Substitutions in an antibody Fv designed against a bacterial DUF3850 domain-containing protein

Target sequence: MARHELKILPQYFDAQLSGAKPFEVRCFDRDYQVGDEILLREIHPPYNVARPGAYTGRTILLIITYLLSGHDFEGIATGYVVLGTKFIAEAVSPNETKN

Starting Fv, numbered sequentially along each chain: VH: EVQLQESGPSLVKPSQTLSLTCSVTGDSVTNREWSWIRKFPGNKLEYMGYILDFGHTFYHPSLKSRISITRDTSKNQYYLQLNSVTTEDTATYYCARGNLDYWGQGTSVTVSS VL: DIVLTQSPATLSVTPGDSVSLSCRASQSSTKKVHWYQQKSHESPRLLIKYTNKLESGIPSRFSGSGSGTDFTLSINSVETEDFGMYFCQQWKGPAATFGGGTKLEIK

Modelled complex:
């Protein structure tokens, strides 16, 4: 069991949180496994004037329930993976909540 | 037509760094998955790792401390660097694309004093 | 983690025989197996992708099947150009794992 920290933009963070996007599409640059955790850390977009690319303090904890890669499914580009996810928890950094 | 061609030294001394080049024609190294594989004496194939579009890489855990895969998009080439070689790294090295649908011809590398 | 065991290690046949080459994965999964041919002094050539899909340009006498732990490459009526090494391959996450190979040789 491993935990993978991944960055996410606010609109996709909100889609994960609402349940509309129970998956992640990522570069297969690490050994994702079913049962691993994903800690999604929300970032400000790079075009944000005040804090480009900085963490907002919001996080979502997910667990990987399914894994489909281009290595095993011809319709997905090789080097990419679709991770089916189950929502576990949301958290806000104590630093961000004090403000 | 996609073609891959390996090049580099055929002899490397122990403890040195093995550096190989894969030259690609008919496709761009900025796209897809570009891999290195080696074949040991005795016909054992070992997957080493790849580089993806945008420069993301994956390295086999057994090699992670010694391997580097890079590319030069202007030359349409990608590279293998394997540090601290031993005689156990003697093999034929191949570059390959995607789900390994195109392979280079292979280049034989001997690690010897 | 994944070991692919190919059997037999060597298969001696006469041209015209039909043969099956075995690849067994150490762990059952929904993953696919890919098959490669390597003739002497050549690089590997993809024959079968995703367990049962024939690669473009490969003769139809080659076919693949299997699931779970047991996978098979079949050659219907072996031709003289078919002699050589055959490897199966499966992806374990982002890494490829290869079988030890089966040598197909003339009897």
């Amino acid at each position: 069991m491993a935990r993978h920290e991944l960055k996410i933009l606010p609109q996709y963070f909100d889609a994960q949180l609402s349940g509309a996007k129970p998956f992640e599409v990522r570069c297969f640059d690490r050994d994702y496994q079913v049962g691993d955790e994903i800690l999604l850390r929300e970032i400000h977009p790079p075009y944000n004037v005040a804090r480009p690319g900085a963490y907002t303090g919001r996080t979502i904890l997910l667990i990987i329930t399914y894994l489909l890669s281009g290595h095993d499914f011809e319709g997905i580009a090789t080097g990419y993976v679709v991770l089916g996810t189950k929502f576990i928890a949301e958290a806000v950094s104590p630093n961000e909540t004090k403000n | 037509e996609v073609q891959l061609q390996e090049s580099g030294p055929s002899l490397v001394k122990p403890s040195q760094t093995l550096s190989l080049t894969c030259s690609v024609t008919g496709d761009s190294v900025t796209n897809r998955e570009w891999s290195w594989i080696r074949k040991f004496p005795g016909n054992k194939l070992e997957y080493m790792g790849y580089i993806l579009d945008f420069g993301h890489t994956f390295y086999h855990p057994s090699l992670k401390s010694r391997i580097s895969i890079t590319r030069d998009t202007s030359k349409n080439q990608y590279y293998l660097q394997l540090n601290s070689v031993t005689t156990e790294d003697t093999a034929t090295y191949y570059c390959a694309r995607g789900n390994l649908d195109y392979w280079g011809q292979g280049t034989s590398v001997t690690v010897s004093s | 983690d994944i070991v692919l065991t190919q059997s037999p290690a060597t298969l001696s046949v006469t041209p015209g025989d039909s043969v099956s080459l075995s690849c067994r994965a150490s762990q059952s999964s929904t993953k696919k197996v890919h098959w490669y041919q390597q003739k002497s002094h050549e690089s590997p050539r993809l024959l079968i992708k995703y367990t049962n899909k024939l690669e473009s340009g490969i003769p139809s006498r080659f076919s693949g099947s299997g699931s779970g732990t047991d996978f098979t490459l079949s050659i219907n009526s072996v031709e003289t150009e078919d002699f050589g090494m055959y490897f199966c391959q499966q992806w374990k996450g982002p890494a490829a794992t290869f079988g030890g190979g089966t040598k197909l040789e003339i009897k």

All structures and binding changes here come from computer prediction, with nothing measured in the lab.

1. What happens with asparagine in place of light-chain Tyr50 and leucine in place of light-chain Trp91? Prediction: The mutant falls far behind the starting design, which remains the template for further substitutions. No reliable pose emerges. Tyr50 in CDR-L2 lay along the target's loop from Gly70 to Glu74, and Trp91 in CDR-L3 against its His71, so smaller side chains probably leave that loop unsupported.

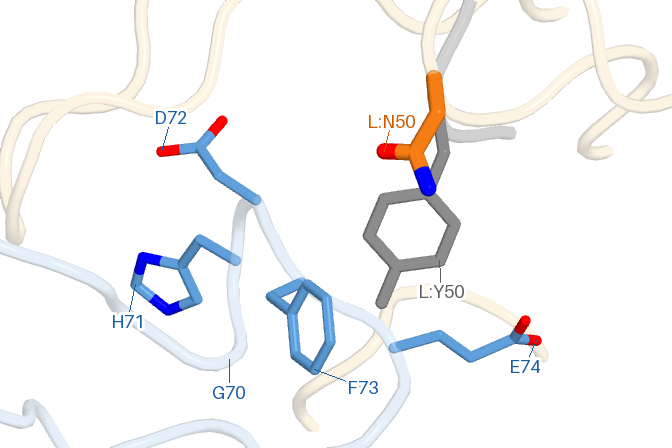
Asparagine (orange) in place of light-chain Tyr50 (gray), overlaid on the earlier pose beside target Gly70 to Glu74 (blue). Throughout, dashed lines are the polar contacts of just the one model drawn; only those that persist from model to model count as bonds in the text.

2. How does methionine in place of heavy-chain Glu33 fare, with glutamate in place of heavy-chain Phe54? Prediction: Predicted affinity increases, and this becomes the template. In CDR-H1, Met33 gives up hydrogen bonds to target His71 and Gly79 but stays against Thr78, perhaps sparing the cost of burying a charge. Glu54, like the phenylalanine, only grazes target Tyr80.

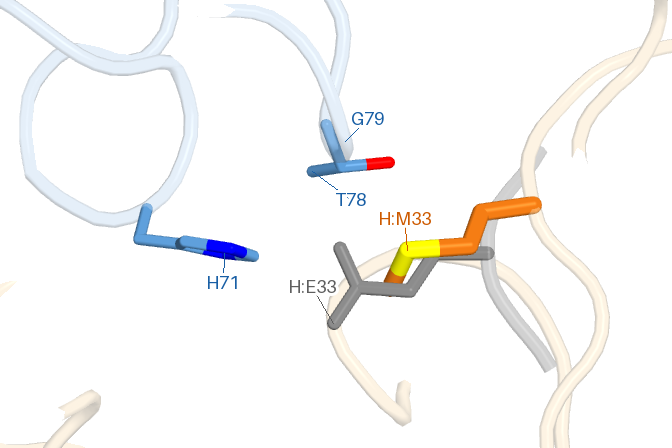
Methionine in place of heavy-chain Glu33, near target His71, Thr78 and Gly79.

3. What about tyrosine in place of light-chain Trp91 and valine in place of light-chain Pro94? Prediction: The pair is expected to hurt and is dropped. Tyr91 still meets target His71, though with a smaller ring. Val94 rests on target Phe28 instead of Asp29 and Arg30, and light-chain Lys92 loses its salt bridge to target Asp31.

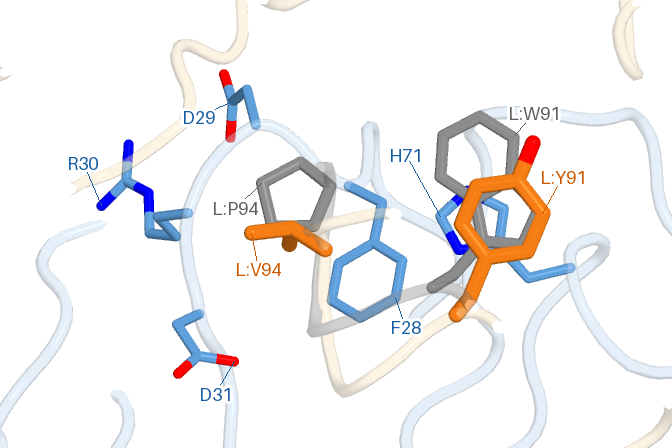
Tyrosine and valine in place of light-chain Trp91 and Pro94, near target Phe28 to Asp31 and His71.

4. What follows from tyrosine in place of heavy-chain Leu52 and leucine in place of light-chain Gly93? Prediction: Predicted affinity decreases sharply, with no dependable pose, so the template stands. Leu52 in CDR-H2 fitted against target Cys27, Gly79 and Tyr80, while Gly93 skimmed Phe28, Asp31 and His71. Added bulk may crowd either spot.

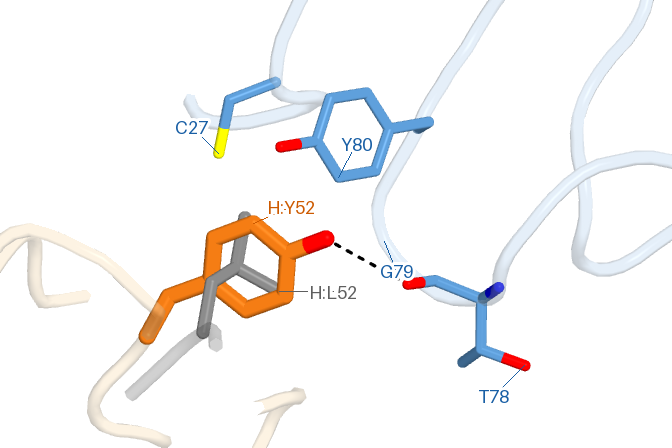
Tyrosine in place of heavy-chain Leu52, near target Cys27 and Thr78 to Tyr80.

5. How do tyrosines in place of heavy-chain Asn99 and light-chain Lys53 compare? Prediction: This mutant comes out behind and is set aside. Tyr99 in CDR-H3 makes firmer contact with target Thr78, but neutral Tyr53 cannot keep the lysine's salt bridge to target Glu74, which may outweigh that gain.

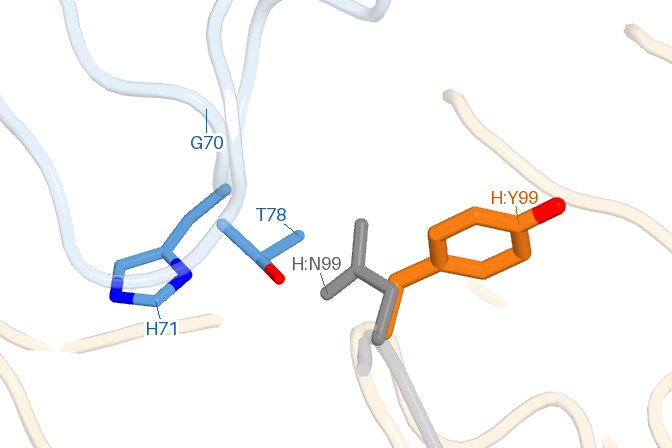
Tyrosine in place of heavy-chain Asn99, near target Gly70, His71 and Thr78.

6. What of glutamine in place of light-chain Trp91 and tyrosine in place of light-chain Gly93? Prediction: They are predicted to be very harmful and are discarded. The complex has no trustworthy pose to inspect, but glutamine plausibly makes a poor stand-in for the broad ring against target His71.

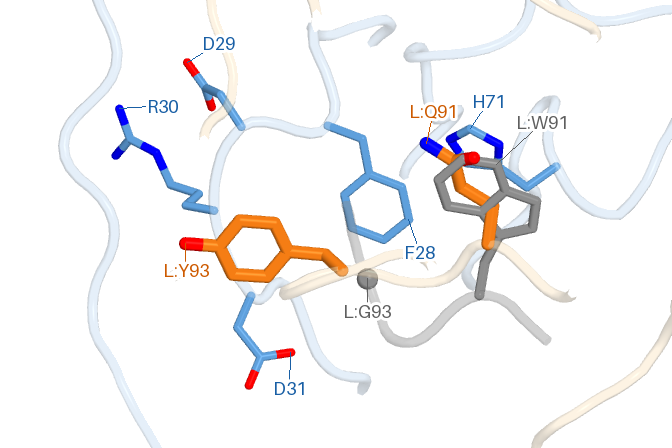
Glutamine and tyrosine in place of light-chain Trp91 and Gly93, near target Phe28 to Asp31 and His71.

7. What does methionine in place of heavy-chain Leu52 do alongside phenylalanine in place of light-chain Gly93? Prediction: Predicted affinity decreases, and neither is kept. Met52 preserves the leucine's contacts, and Phe93 adds packing against target Asp29 to Asp31. However, light-chain Lys92 loses its salt bridge and heavy-chain His56 leaves target Cys27, suggesting that the ring displaces other contacts.

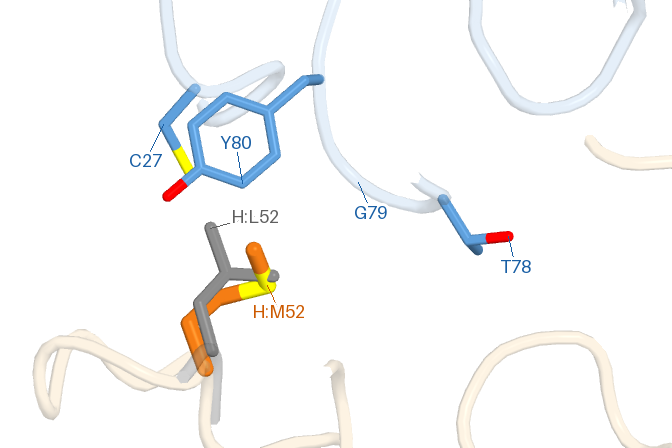
Methionine in place of heavy-chain Leu52, near target Cys27 and Thr78 to Tyr80.

8. What happens with arginine in place of heavy-chain Leu52, serine in place of heavy-chain Glu54 and arginine in place of light-chain Lys53? Prediction: The trio is expected to hurt, leaving the template unchanged. Arg53 retains the salt bridge to target Glu74. Arg52 hydrogen-bonds to the backbone of target Gly79 but no longer covers Cys27, Ser54 makes no lasting contact, and heavy-chain Asp53 loses its hydrogen bond to target Tyr80.

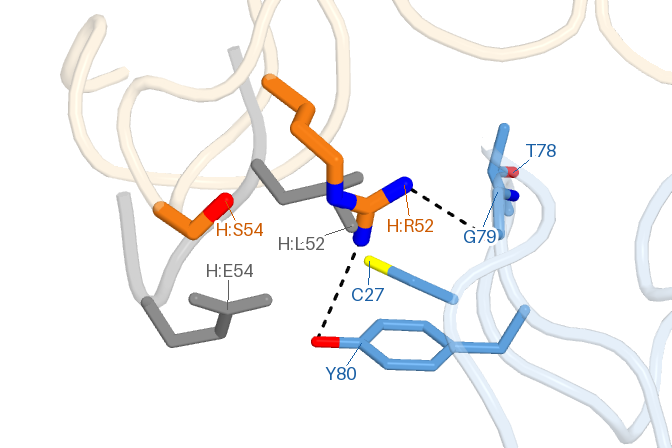
Arginine and serine in place of heavy-chain Leu52 and Glu54, near target Cys27 and Thr78 to Tyr80.

9. How about lysine in place of heavy-chain Leu52 and asparagine in place of light-chain Tyr50? Prediction: The mutant trails the template and goes no further. Of the old target partners, Lys52 keeps only Gly79 and Asn50 only Asp72. New hydrogen bonds elsewhere, to target His71 and Asp72, apparently cannot replace the lost packing.

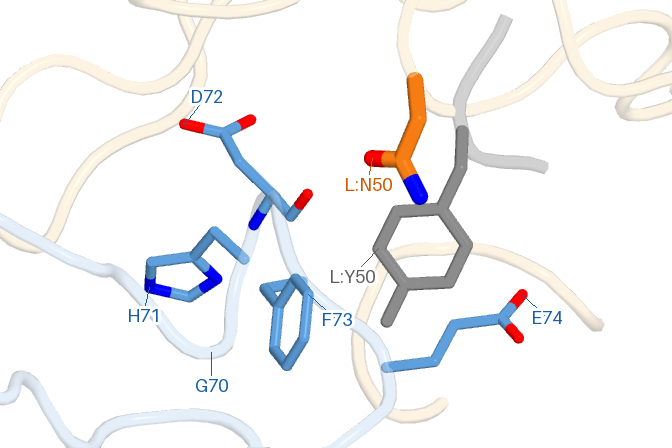
Asparagine in place of light-chain Tyr50, near target Gly70 to Glu74.

10. What comes of leucine in place of heavy-chain His56, tyrosine in place of light-chain Gly93 and methionine in place of light-chain Pro94? Prediction: Together they are predicted to be harmful and are not retained. Leu56 still meets target Cys27, Met94 shifts from Arg30 toward Phe28, and Tyr93 hydrogen-bonds to the backbone of Arg30 and Asp31. The price may be the loss of light-chain Lys92's salt bridge and heavy-chain Leu52's packing against target Gly79 and Tyr80.

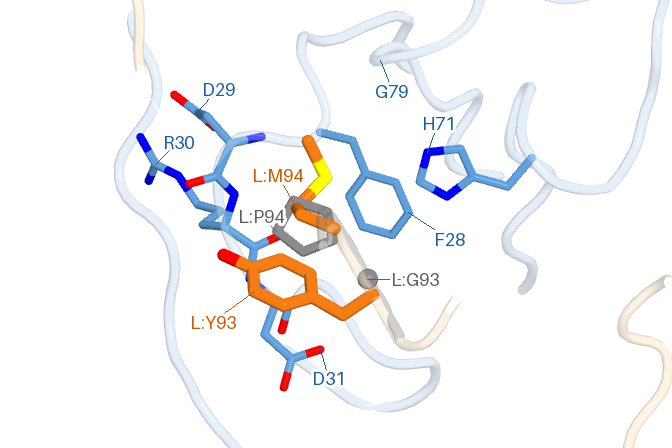
Tyrosine and methionine in place of light-chain Gly93 and Pro94, near target Phe28 to Asp31, His71 and Gly79.

11. What is the effect of glutamate in place of light-chain Tyr50 and glutamine in place of light-chain Trp91? Prediction: Predicted affinity decreases steeply, no credible pose forms, and the template stays. Both rings flanking target His71 are gone, and Glu50 may also be repelled by target Asp72 and Glu74.

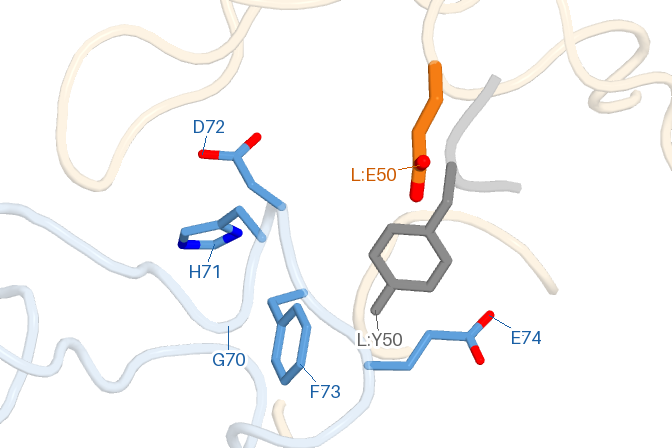
Glutamate in place of light-chain Tyr50, near target Gly70 to Glu74.

12. What about arginines in place of light-chain His34 and Gly93? Prediction: They are expected to hurt badly and are dropped. His34 in CDR-L1 hydrogen-bonded to the backbone of target His71. The pose is now uncertain, but long side chains may not fit here, however well their charge suits the acidic target loops.

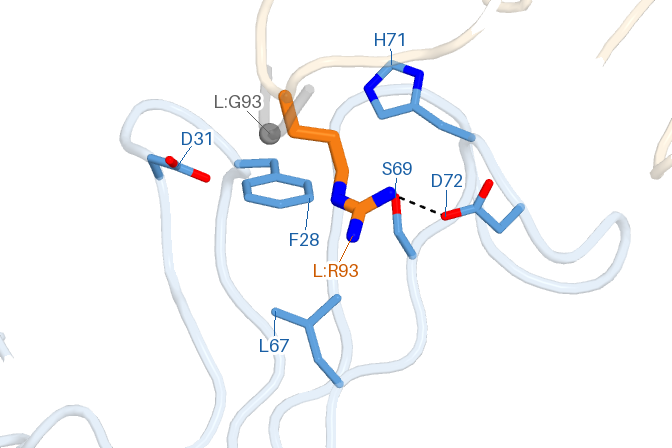
Arginine in place of light-chain Gly93, near target Phe28, Asp31, His71 and Asp72.

13. How does phenylalanine in place of heavy-chain Tyr50 fare, with leucine in place of heavy-chain Phe58? Prediction: The pair is predicted to be harmless but no help, so the template stands. Without a hydroxyl, Phe50 loses the hydrogen bond to the backbone of target Phe28. Leu58 sits more snugly against target Asp29, possibly compensating.

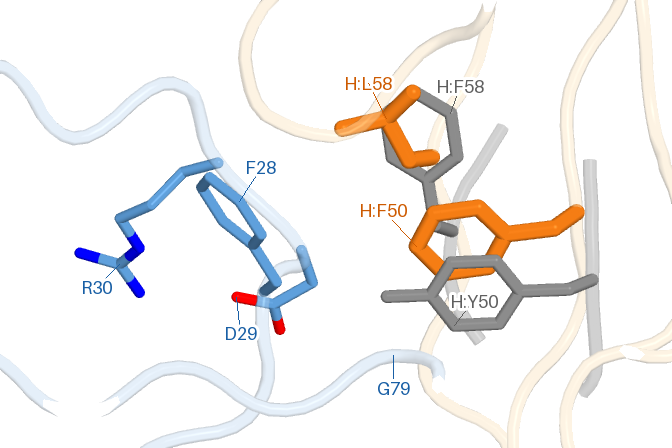
Phenylalanine and leucine in place of heavy-chain Tyr50 and Phe58, near target Phe28 to Arg30 and Gly79.

14. What happens with proline in place of heavy-chain Asp53 and asparagine in place of heavy-chain His56? Prediction: The mutant comes out ahead and takes over as the template. Asn56 keeps contact with target Cys27 and adds packing and a hydrogen bond to Asp29, a natural partner for its amide. Pro53 forfeits a hydrogen bond to target Tyr80 but may stiffen CDR-H2, and neighboring Glu54 now rests against that tyrosine. Either substitution could be responsible.

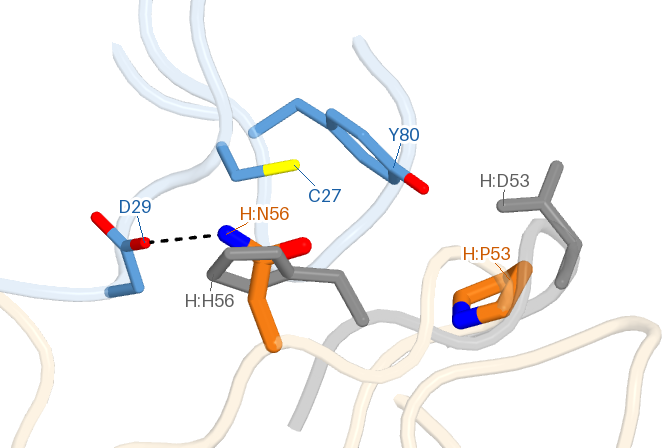
Proline and asparagine in place of heavy-chain Asp53 and His56, near target Cys27, Asp29 and Tyr80.

15. What of arginine in place of light-chain Lys31 and leucine in place of light-chain Pro94? Prediction: Predicted affinity decreases, and both are discarded. Arg31 only brushes target Asp72, where the lysine packed. Leu94 keeps target Phe28 and Arg30 but trades Asp31 for Asp29, and heavy-chain Phe58 loses contact with that Asp29. Proline may hold CDR-L3 in a more suitable shape.

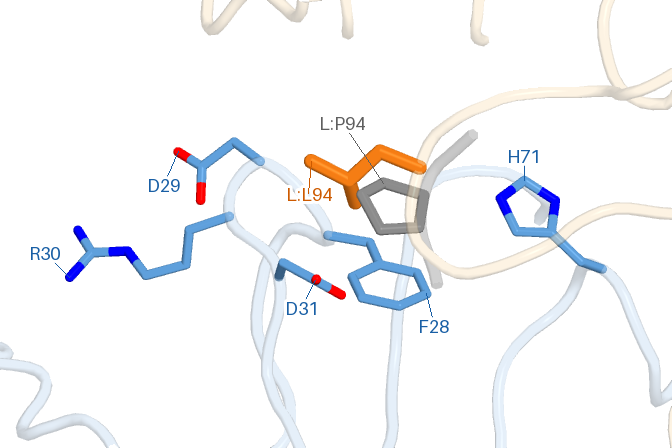
Leucine in place of light-chain Pro94, near target Phe28 to Asp31 and His71.

16. What follows from histidine, tyrosine and glycine in place of heavy-chain Tyr50, Pro53 and Phe58, respectively? Prediction: The mutant lands far behind and is set aside. Tyr53 gains packing against target Tyr80, but His50 and Gly58 make no lasting contact, and heavy-chain Asn56 stops packing against target Asp29. Losing so much hold on target Phe28 and Asp29 is the likely cause.

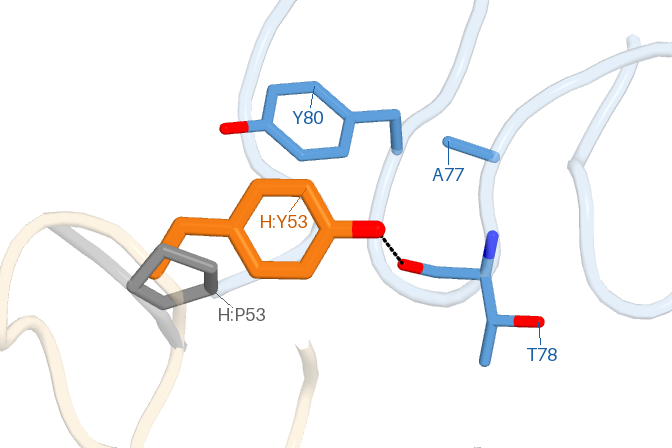
Tyrosine in place of heavy-chain Pro53, near target Ala77, Thr78 and Tyr80.

17. How do alanine in place of heavy-chain Gly98 and threonine in place of light-chain Lys32 compare? Prediction: Predicted affinity is essentially unchanged, and the template stays. Ala98, like the glycine, only skims target Thr78. Thr32 keeps the packing and backbone hydrogen bond to target Asp72 and adds a side-chain bond, suggesting that positive charge is optional here.

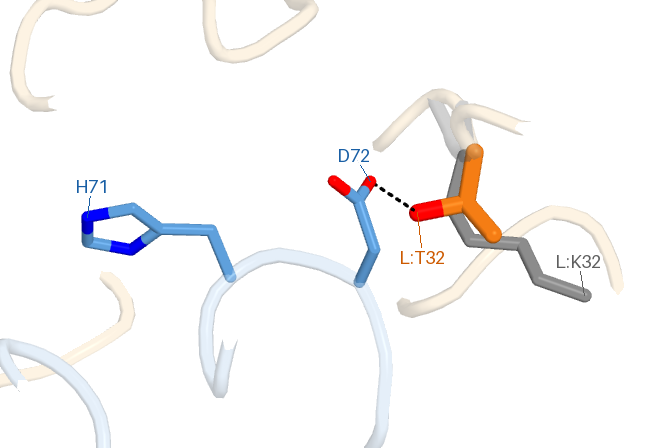
Threonine in place of light-chain Lys32, near target His71 and Asp72.

18. What about serine in place of heavy-chain Asn31, tyrosine in place of heavy-chain Thr57 and glycine in place of light-chain Lys31? Prediction: The combination is expected to help and becomes the template. The substituted residues' own contacts do not explain why: Ser31 has no lasting partner, Tyr57 grazes target Asp29, and Gly31 gives up packing against target Asp72. The benefit may be indirect, since heavy-chain Tyr50 now packs against and hydrogen-bonds to target His71, and light-chain Lys32 gains a bond to the backbone of target Asp72.

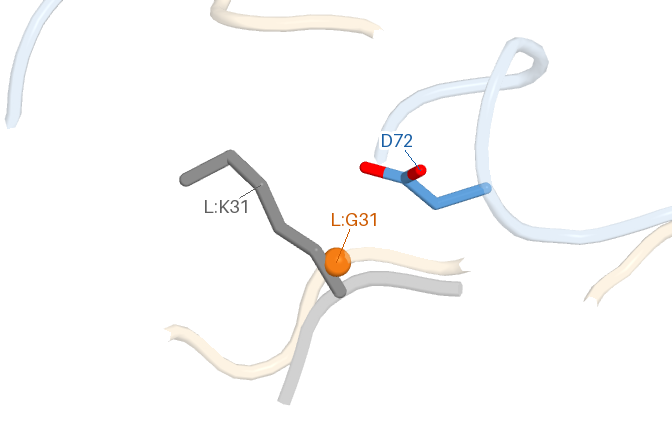
Glycine in place of light-chain Lys31, near target Asp72.

The best design overall combines mutants 2, 14 and 18. It comes out far ahead of the start in the prediction, with moderate confidence in the modelled interface.

Final sequence: VH: EVQLQESGPSLVKPSQTLSLTCSVTGDSVTSRMWSWIRKFPGNKLEYMGYILPEGNYFYHPSLKSRISITRDTSKNQYYLQLNSVTTEDTATYYCARGNLDYWGQGTSVTVSS VL: DIVLTQSPATLSVTPGDSVSLSCRASQSSTGKVHWYQQKSHESPRLLIKYTNKLESGIPSRFSGSGSGTDFTLSINSVETEDFGMYFCQQWKGPAATFGGGTKLEIK

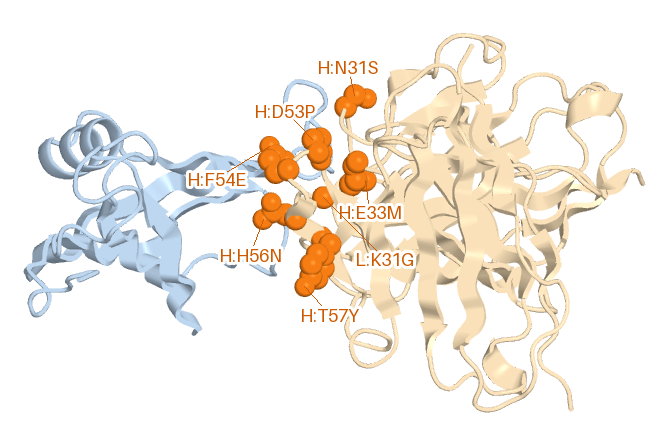
The final complex, with the target pale blue, the Fv pale orange and side chains that differ from the start as orange spheres.

What does this target want from a binder? On its loop from Gly70 to Glu74, the predictions favor aromatic rings around His71, supplied by light-chain Tyr50 and Trp91 and heavy-chain Tyr50. Light-chain His34 and Lys32 add hydrogen bonds to target His71 and Asp72, and light-chain Lys49 and Lys53 pair their positive charges with target Glu74.

Across target Cys27 and Thr78 to Tyr80, the favored designs use moderate-sized hydrophobic side chains, heavy-chain Met33 and Leu52, with Glu54 hydrogen-bonding to target Tyr80. The target's loop from Phe28 to Asp31 is met by the amide of heavy-chain Asn56, a hydrophobic residue at heavy-chain 58, and the compact light-chain Gly93 and Pro94.

The predictions argue against shrinking the light-chain rings, enlarging light-chain Gly93, replacing light-chain Pro94 or putting a positive charge at heavy-chain 52. Since every substitution came with others, these are inferences from recurring patterns, in which new contacts tend not to pay when they displace existing ones.